User: The target is a cupin domain-containing protein from Spirochaetales: MSMNYFFDKDIEAFDLSDKSKRKTIAHGKNLTTCHLYFEAGGIGEPHKHPQTQVTIVLSGRFEFTLNGDTVLLSSGDSVYIPGNAEHSLVCLEKGELIDVFTPEREDLI
The starting design is an 85-residue minibinder: NEEQREIARMYIQLFKAKKKGKANEADKELMKLIQDFFQILDELGESEEAKEEVLKKVEEFEKKYKGKMSELDKEVLQAMKNAVN

Here is the predicted structure of the unmutated complex.
């Protein structure tokens, strides 16, 4: 039987840069969820992937760009990122995000 | 503020240039300065202390890279000055 519970205390963060890190949290074949931590000045590099993504801002402020359209996001805001859409962000105020991908992101597990 | 958002957008431009191998040393050091800029504002707010620290770092950068800055570098530095004045 596959384990379906993921406990934060058992998950180590992966350093993305000196200003950002990621924990891959609940995940399975159809879905990957990540918890992202950014210091102010941290950057989510421009990139794309075939998976559809939703990003939810838990705290902080982020300048988020999706297919060239740039908006300011803060706590409670979210964005729907279609598959293969280029996106990036700059952290303006220290904060946290949740990223959800479907199907799974095997490269993040 | 609007200057902070403009700086954030220009940071992405610098990053893209770096990925294409088109960023000189001034551009790369400016990217680090932009990160410091946001961290200073996050830690000190829009205080006089933040203004002094930002302007000091901008002046040091301008002195070190005089004659070596791209047009984008110059735009970022001006936006930083505007953001704290």
């Amino acid at each position: 039987m596959s384990m379906n519970y993921f406990f934060d205390k058992d998950i180590e963060a992966f350093d993305l840069s000196d200003k950002s890190k990621r924990k891959t949290i609940a995940h399975g074949k159809n879905l990957t969820t990540c918890h992202l931590y950014f210091e102010a000045g941290g950057i989510g590099e421009p990139h794309k992937h075939p998976q559809t993504q939703v990003t939810i801002v838990l705290s902080g402020r982020f300048e988020f760009t999706l297919n060239g359209d740039t908006v300011l996001l803060s706590s409670g805001d979210s964005v729907y990122i279609p598959g293969n859409a280029e996106h990036s962000l700059v952290c303006l105020e220290k904060g946290e995000l949740i990223d959800v991908f479907t199907p799974e992101r095997e490269d993040l597990i | 503020n609007e200057e902070q958002r403009e700086i954030a957008r220009m940071y992405i431009q610098l990053f893209k240039a770096k990925k294409k191998g088109k960023a000189n040393e001034a551009d790369k050091e400016l990217m680090k300065l932009i990160q410091d800029f946001f961290q200073i504002l996050d830690e000190l707010g829009e205080s006089e202390e933040a203004k002094e620290e930002v302007l000091k770092k901008v002046e040091e950068f301008e002195k070190k890279y005089k004659g070596k800055m791209s047009e984008l570098d110059k735009e970022v530095l001006q936006a930083m000055k505007n953001a704290v004045n």
How does it sit on the target?

Reply: Every structure and effect on binding here is a computed estimate, not a measurement. Two binder helices lie against a mostly β-strand surface. On helix 1, A8, Y11, I12 and F15 cover a patch including the target's I43, P46 and V90. R5 and R9 form salt bridges with the target's E63, and K16 with its E86. On helix 2, F38 rests against the target's A40, G41, V90 and L92, while Q35 hydrogen-bonds to the backbone of G41 and Q39 to the target's K19.

User: What does F15M do?

Reply: It comes out ahead in the prediction and becomes the running best. The phenylalanine touches the target's I43, E45 and P46; methionine keeps E45 and P46. Meanwhile, binder R5 reaches the target's L72, and binder K19 hydrogen-bonds to the backbone of P46. A flexible nonpolar chain may let the helix settle more comfortably than a rigid ring does.

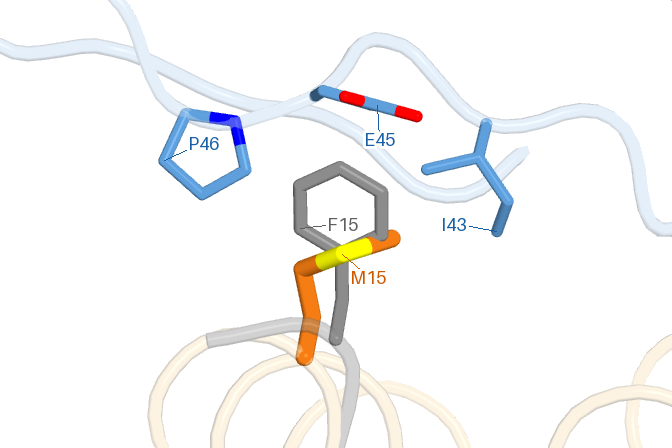
F15M beside the target's I43, E45 and P46, with the old side chain gray, the new one orange and target residues blue. Dashes in these pictures mark polar contacts in a single prediction; the text counts only contacts that most of the models share.

User: And Q4E+Y11M+K16H+D42N on top of that?

Reply: This variant scores above the running best and takes its place. On helix 1, E4 turns a glancing contact into a salt bridge with the target's R61, and M11 lies against V90 where tyrosine met I43. H16 leans on the target's P46, giving up the E86 salt bridge, which binder K19 takes over. Binder M15 shifts from E45 to I43.

On helix 2, D42 sits near the target's like-charged E93, whereas neutral N42 avoids that repulsion and hydrogen-bonds to the backbone of K94. Any of these could help, but none is tested alone.

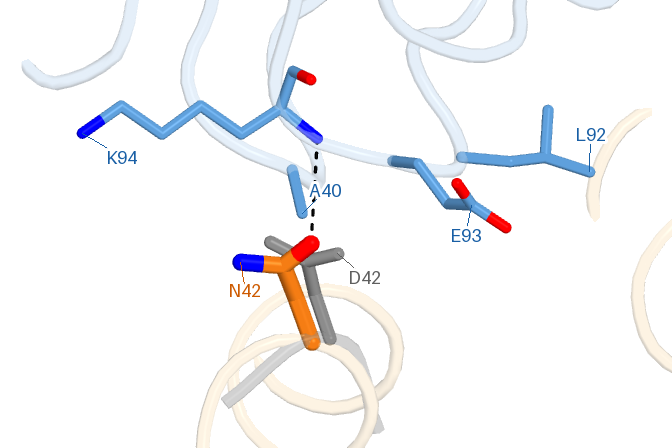
D42N with the target's A40, L92, E93 and K94.

User: How does A8G+M11E+I12P+Q35M fare?

Reply: It ranks far worse, and the prediction cannot place it reliably. In the running best, A8, M11 and I12 all touch the target's V90. Glycine and proline tend to destabilize helices, glutamate brings charge to a nonpolar patch, and methionine cannot make Q35's hydrogen bond to the target's G41. Each is a plausible cause.

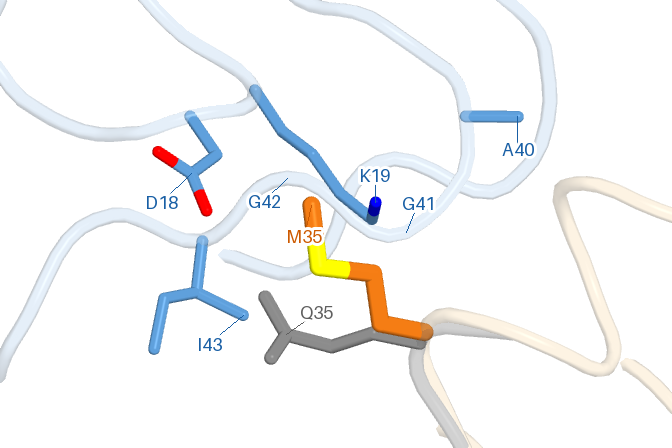
Q35M, with the variant overlaid on the earlier design's pose, near the target's K19, G41 and I43.

User: What about K51R?

Reply: It ranks level with the running best and is not kept. Neither lysine nor arginine at this helix 3 position has a lasting contact with the target, and the charge is unchanged.

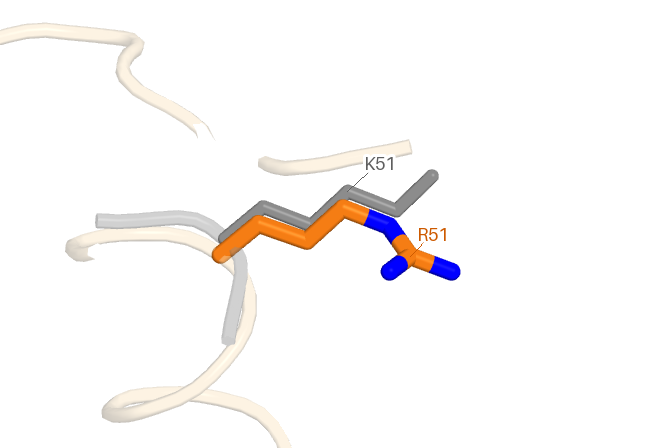
K51R, with no target residue near enough to draw.

User: And K20E?

Reply: The prediction is essentially unchanged, so K20 stays. This helix 1 position engages the target with neither side chain, which probably explains why reversing its charge matters so little.

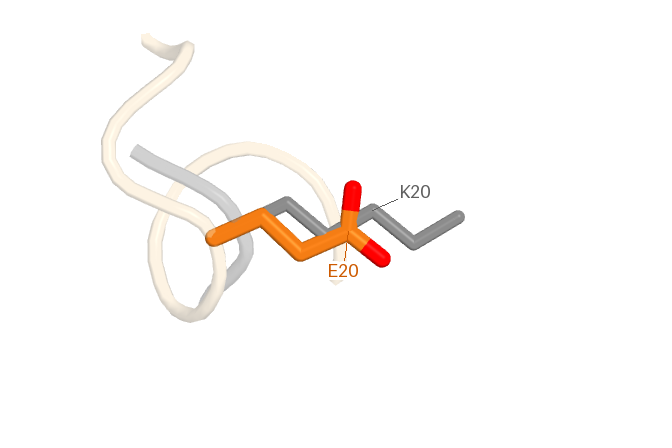
K20E, with no target residue within drawing range.

User: What happens with R9M+K18R+Q35E+F38Y?

Reply: The variant comes out far behind. M9 loses arginine's salt bridge with the target's E63 and only grazes T70, while R18 pairs with the target's E45 as lysine does. E35 gains a salt bridge with the target's K19, but loses the G41 hydrogen bond and approaches the negatively charged D18. Y38 no longer touches the target's V90. The losses seem to outweigh the new charge pair, though their shares are unclear.

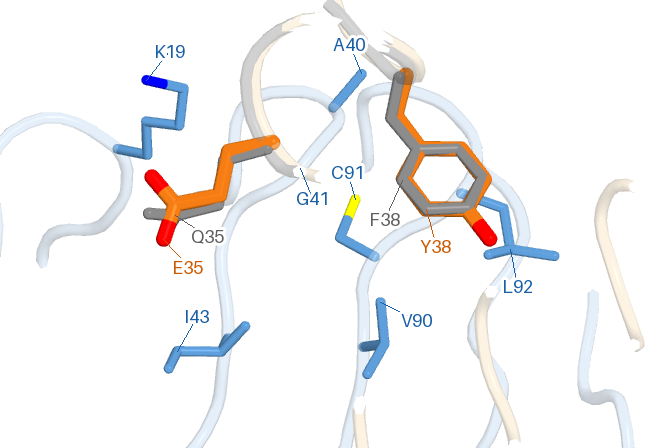
F38Y and Q35E among the target's K19, A40, G41, V90 and L92.

User: Does K68Q change anything?

Reply: It scores about the same and is left out. Both side chains sit in a binder loop without holding on to the target, so this charge appears dispensable.

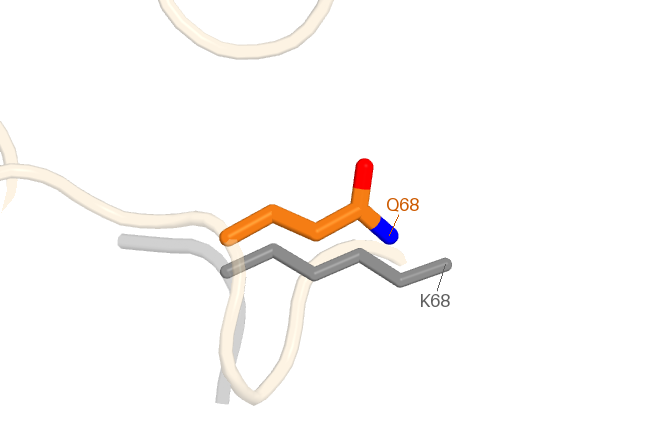
K68Q, with no target residue close enough to show.

User: How about I7V+E43D+E53K+M80I?

Reply: This one ranks better and becomes the running best. The replacements fall on helices 1, 2, 3 and 4 respectively, and none of these positions makes a persistent target contact before or after. The contacts do not explain the gain. An effect on the binder's own fold is possible, but no single replacement can be credited.

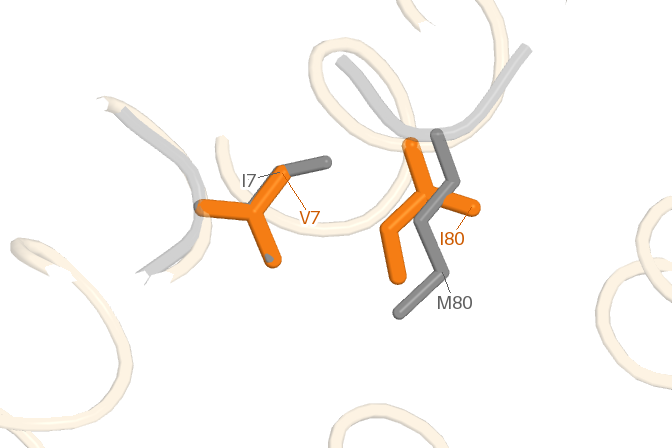
I7V and M80I, with no target residue near enough to draw.

User: What does N1E+E4W+R9T+Q35A give?

Reply: It scores far below the running best. E1, at the binder's tip, gains a salt bridge with the target's R61 but sits near the like-charged E93. W4 gives up its position's R61 bridge and merely brushes L92, and T9 loses the bridge to E63. A35 still touches the target's K19 and G41 but has no amide to bond with the backbone. Binder F38 also slips off V90. Together, the lost polar anchors probably explain the drop.

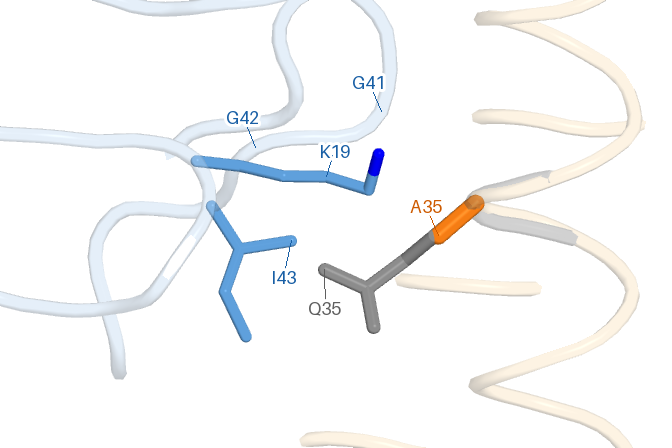
Q35A beside the target's K19, G41, G42 and I43.

User: And N1W+H16F+Q35T+N42I?

Reply: It falls far behind in the prediction, with no dependable placement on the target. In the running best, N1 hardly meets the target's R61, H16 rests on P46, and Q35 and N42 bond to the backbone at G41 and K94. Threonine may be too short for its bond, and isoleucine's side chain cannot form one, but the cause is not isolated.

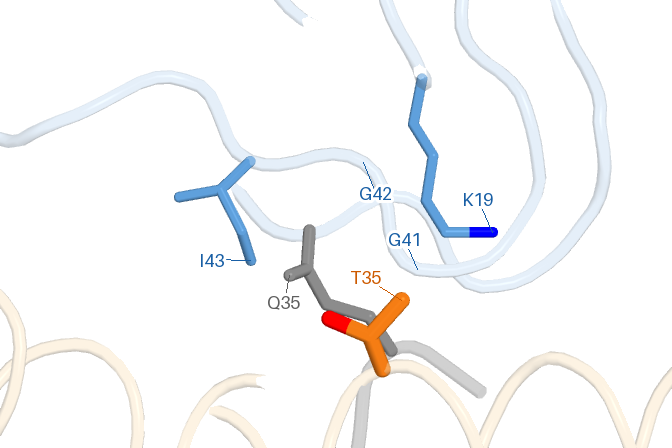
Q35T near the target's K19, G41, G42 and I43.

User: What about M15R alone?

Reply: It ranks far worse. Methionine lies against the target's I43 and P46; arginine keeps I43 and gains a salt bridge with E45, but leaves P46. Binder K19 also loses its bridge to E86, and A8 its contact with L92. Since phenylalanine and methionine both reach P46, this site seems to prefer nonpolar packing to an extra charge pair.

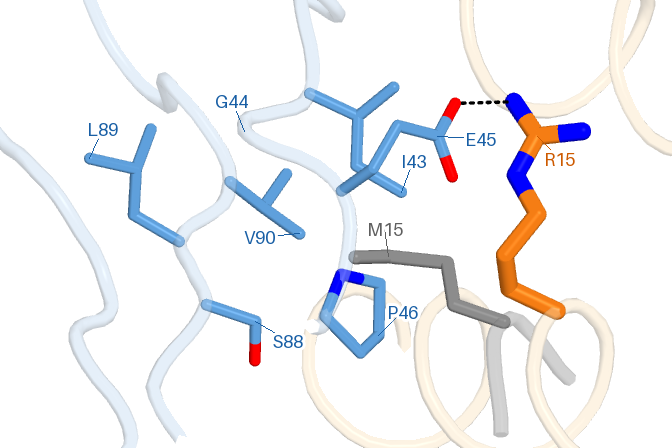
M15R with target residues including I43, E45 and P46.

User: How does N1D+E4Q+A8K+K19N do?

Reply: It scores far below the running best, and its position on the target is uncertain. N1 has little contact to lose, but Q4 and N19 remove the charges that pair with the target's R61 and E86. A8 nestles among the target's E63, V90 and L92, where lysine may not fit. Crowding, lost salt bridges or both could be responsible.

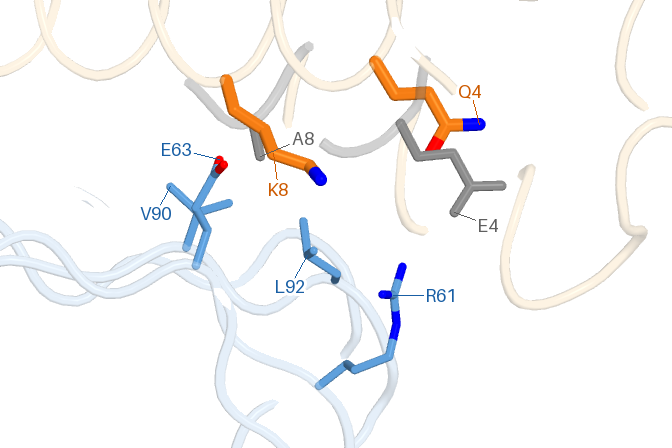
A8K and E4Q with the target's R61, E63, V90 and L92.

User: And E4Q+R5M+A8I+K18N?

Reply: This variant comes out far behind, with no trustworthy binding arrangement predicted. Q4 and M5 cannot form the salt bridges to the target's R61 and E63, and branched isoleucine may crowd alanine's small space. Binder K18 only skims the target's E45 in the running best, making it a less likely cause.

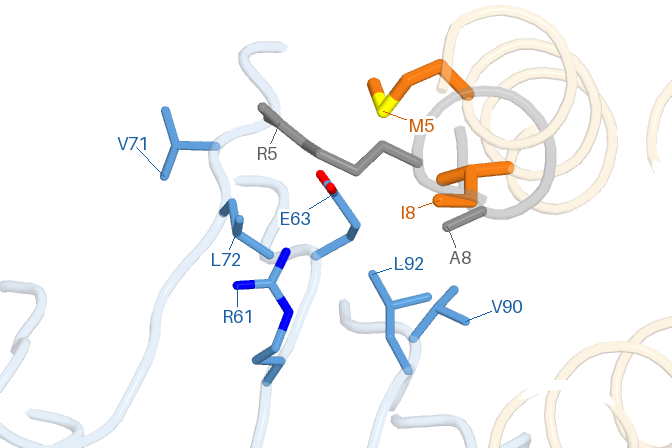
A8I and R5M with the target's R61, E63, L72, V90 and L92.

User: What does F38S do?

Reply: It ranks far worse. Phenylalanine spans the target's A40, G41, V90 and L92, while serine reaches only A40. As the sole replacement, it suggests that a large nonpolar side chain here supplies much of the predicted binding.

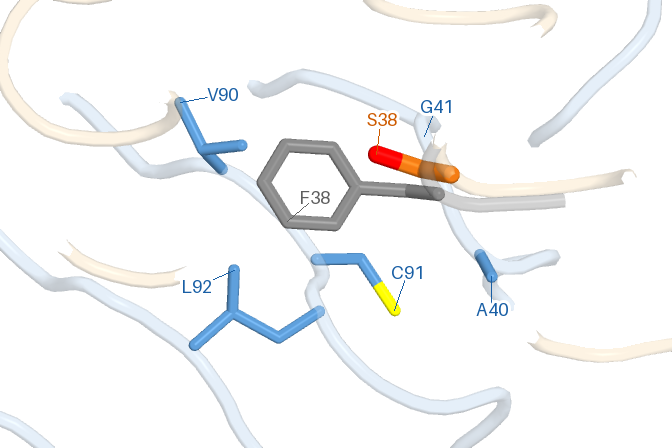
F38S against the target's A40, G41, V90, C91 and L92.

User: And Q39L?

Reply: It scores about even with the running best, so Q39 stays. Leucine loses the hydrogen bond to the target's K19 and only brushes K19 and A40, while binder H16 picks up a contact with E86. That hydrogen bond appears to contribute little.

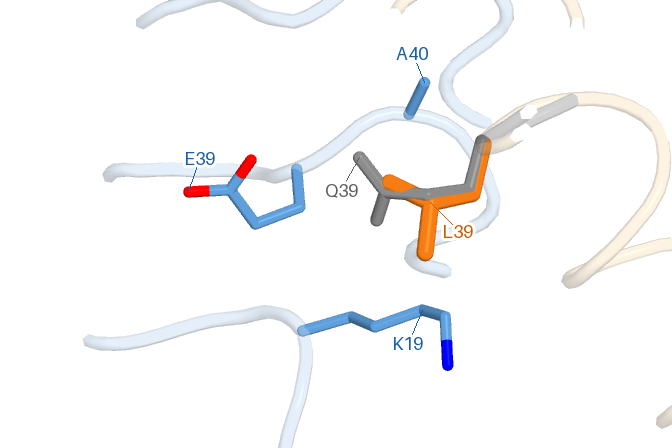
Q39L near the target's K19, E39 and A40.

User: What about M11I?

Reply: It comes out far behind in the prediction. Isoleucine keeps methionine's contact with the target's V90 and adds I43. However, binder A8 loses V90 and L92, and R9 lies less closely against E63. Branching next to the backbone may displace helix 1 in a way that methionine and tyrosine do not.

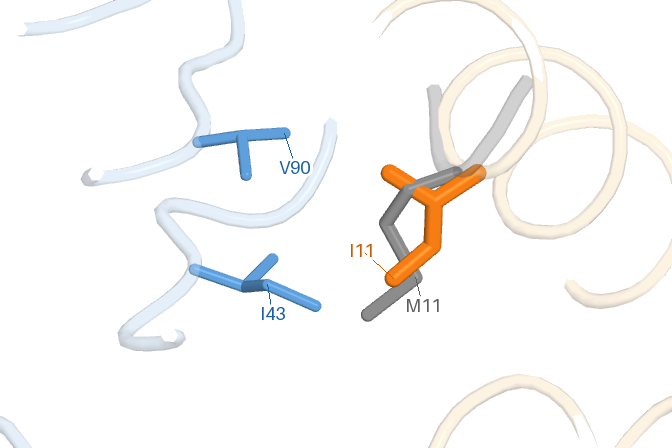
M11I beside the target's I43 and V90.

User: Which design is best overall?

Reply: The one carrying Q4E+I7V+Y11M+F15M+K16H+D42N+E43D+E53K+M80I. It ranks far better than the start, and its interface is predicted with confidence.
Its sequence is: NEEEREVARMMIQLMHAKKKGKANEADKELMKLIQDFFQILNDLGESEEAKEKVLKKVEEFEKKYKGKMSELDKEVLQAIKNAVN

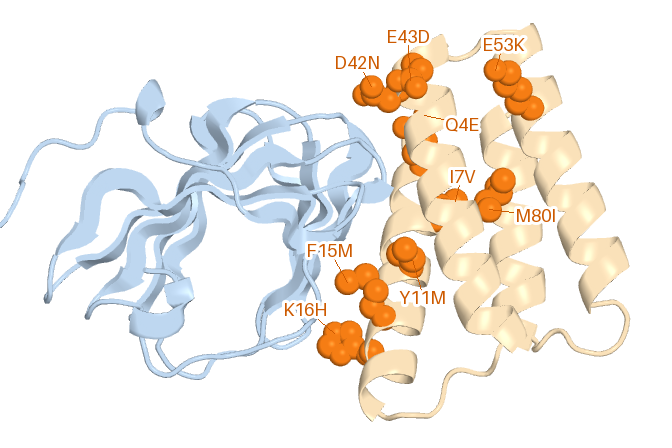
The final complex, with the target pale blue, the binder pale orange and side chains that differ from the start as orange spheres.

User: So what does this target want from a binder?

Reply: The predictions favor nonpolar coverage of the target's I43, P46, V90 and L92. Single replacements give the clearest evidence: a large nonpolar side chain at binder position 38, methionine over isoleucine at 11, and methionine over phenylalanine or arginine at 15. Small A8 and nonpolar I12 complete this core, though they change only in combinations.

Around it, the favored design pairs binder E4 with the target's R61, R5 and R9 with E63, and binder K19 with E86. Binder H16 rests on P46, and the amides of Q35 and N42 bond to the target backbone at G41 and K94. Support for these also comes from grouped replacements. Binder positions 20, 39, 51 and 68 tolerate the replacements tried.

The predictions argue against shrinking position 38 or putting charge at 15, and more tentatively against bulk at 8, helix breakers in helix 1, or acids facing the target's D18 and E93. An added contact is no guarantee of better predicted binding when neighboring ones are lost.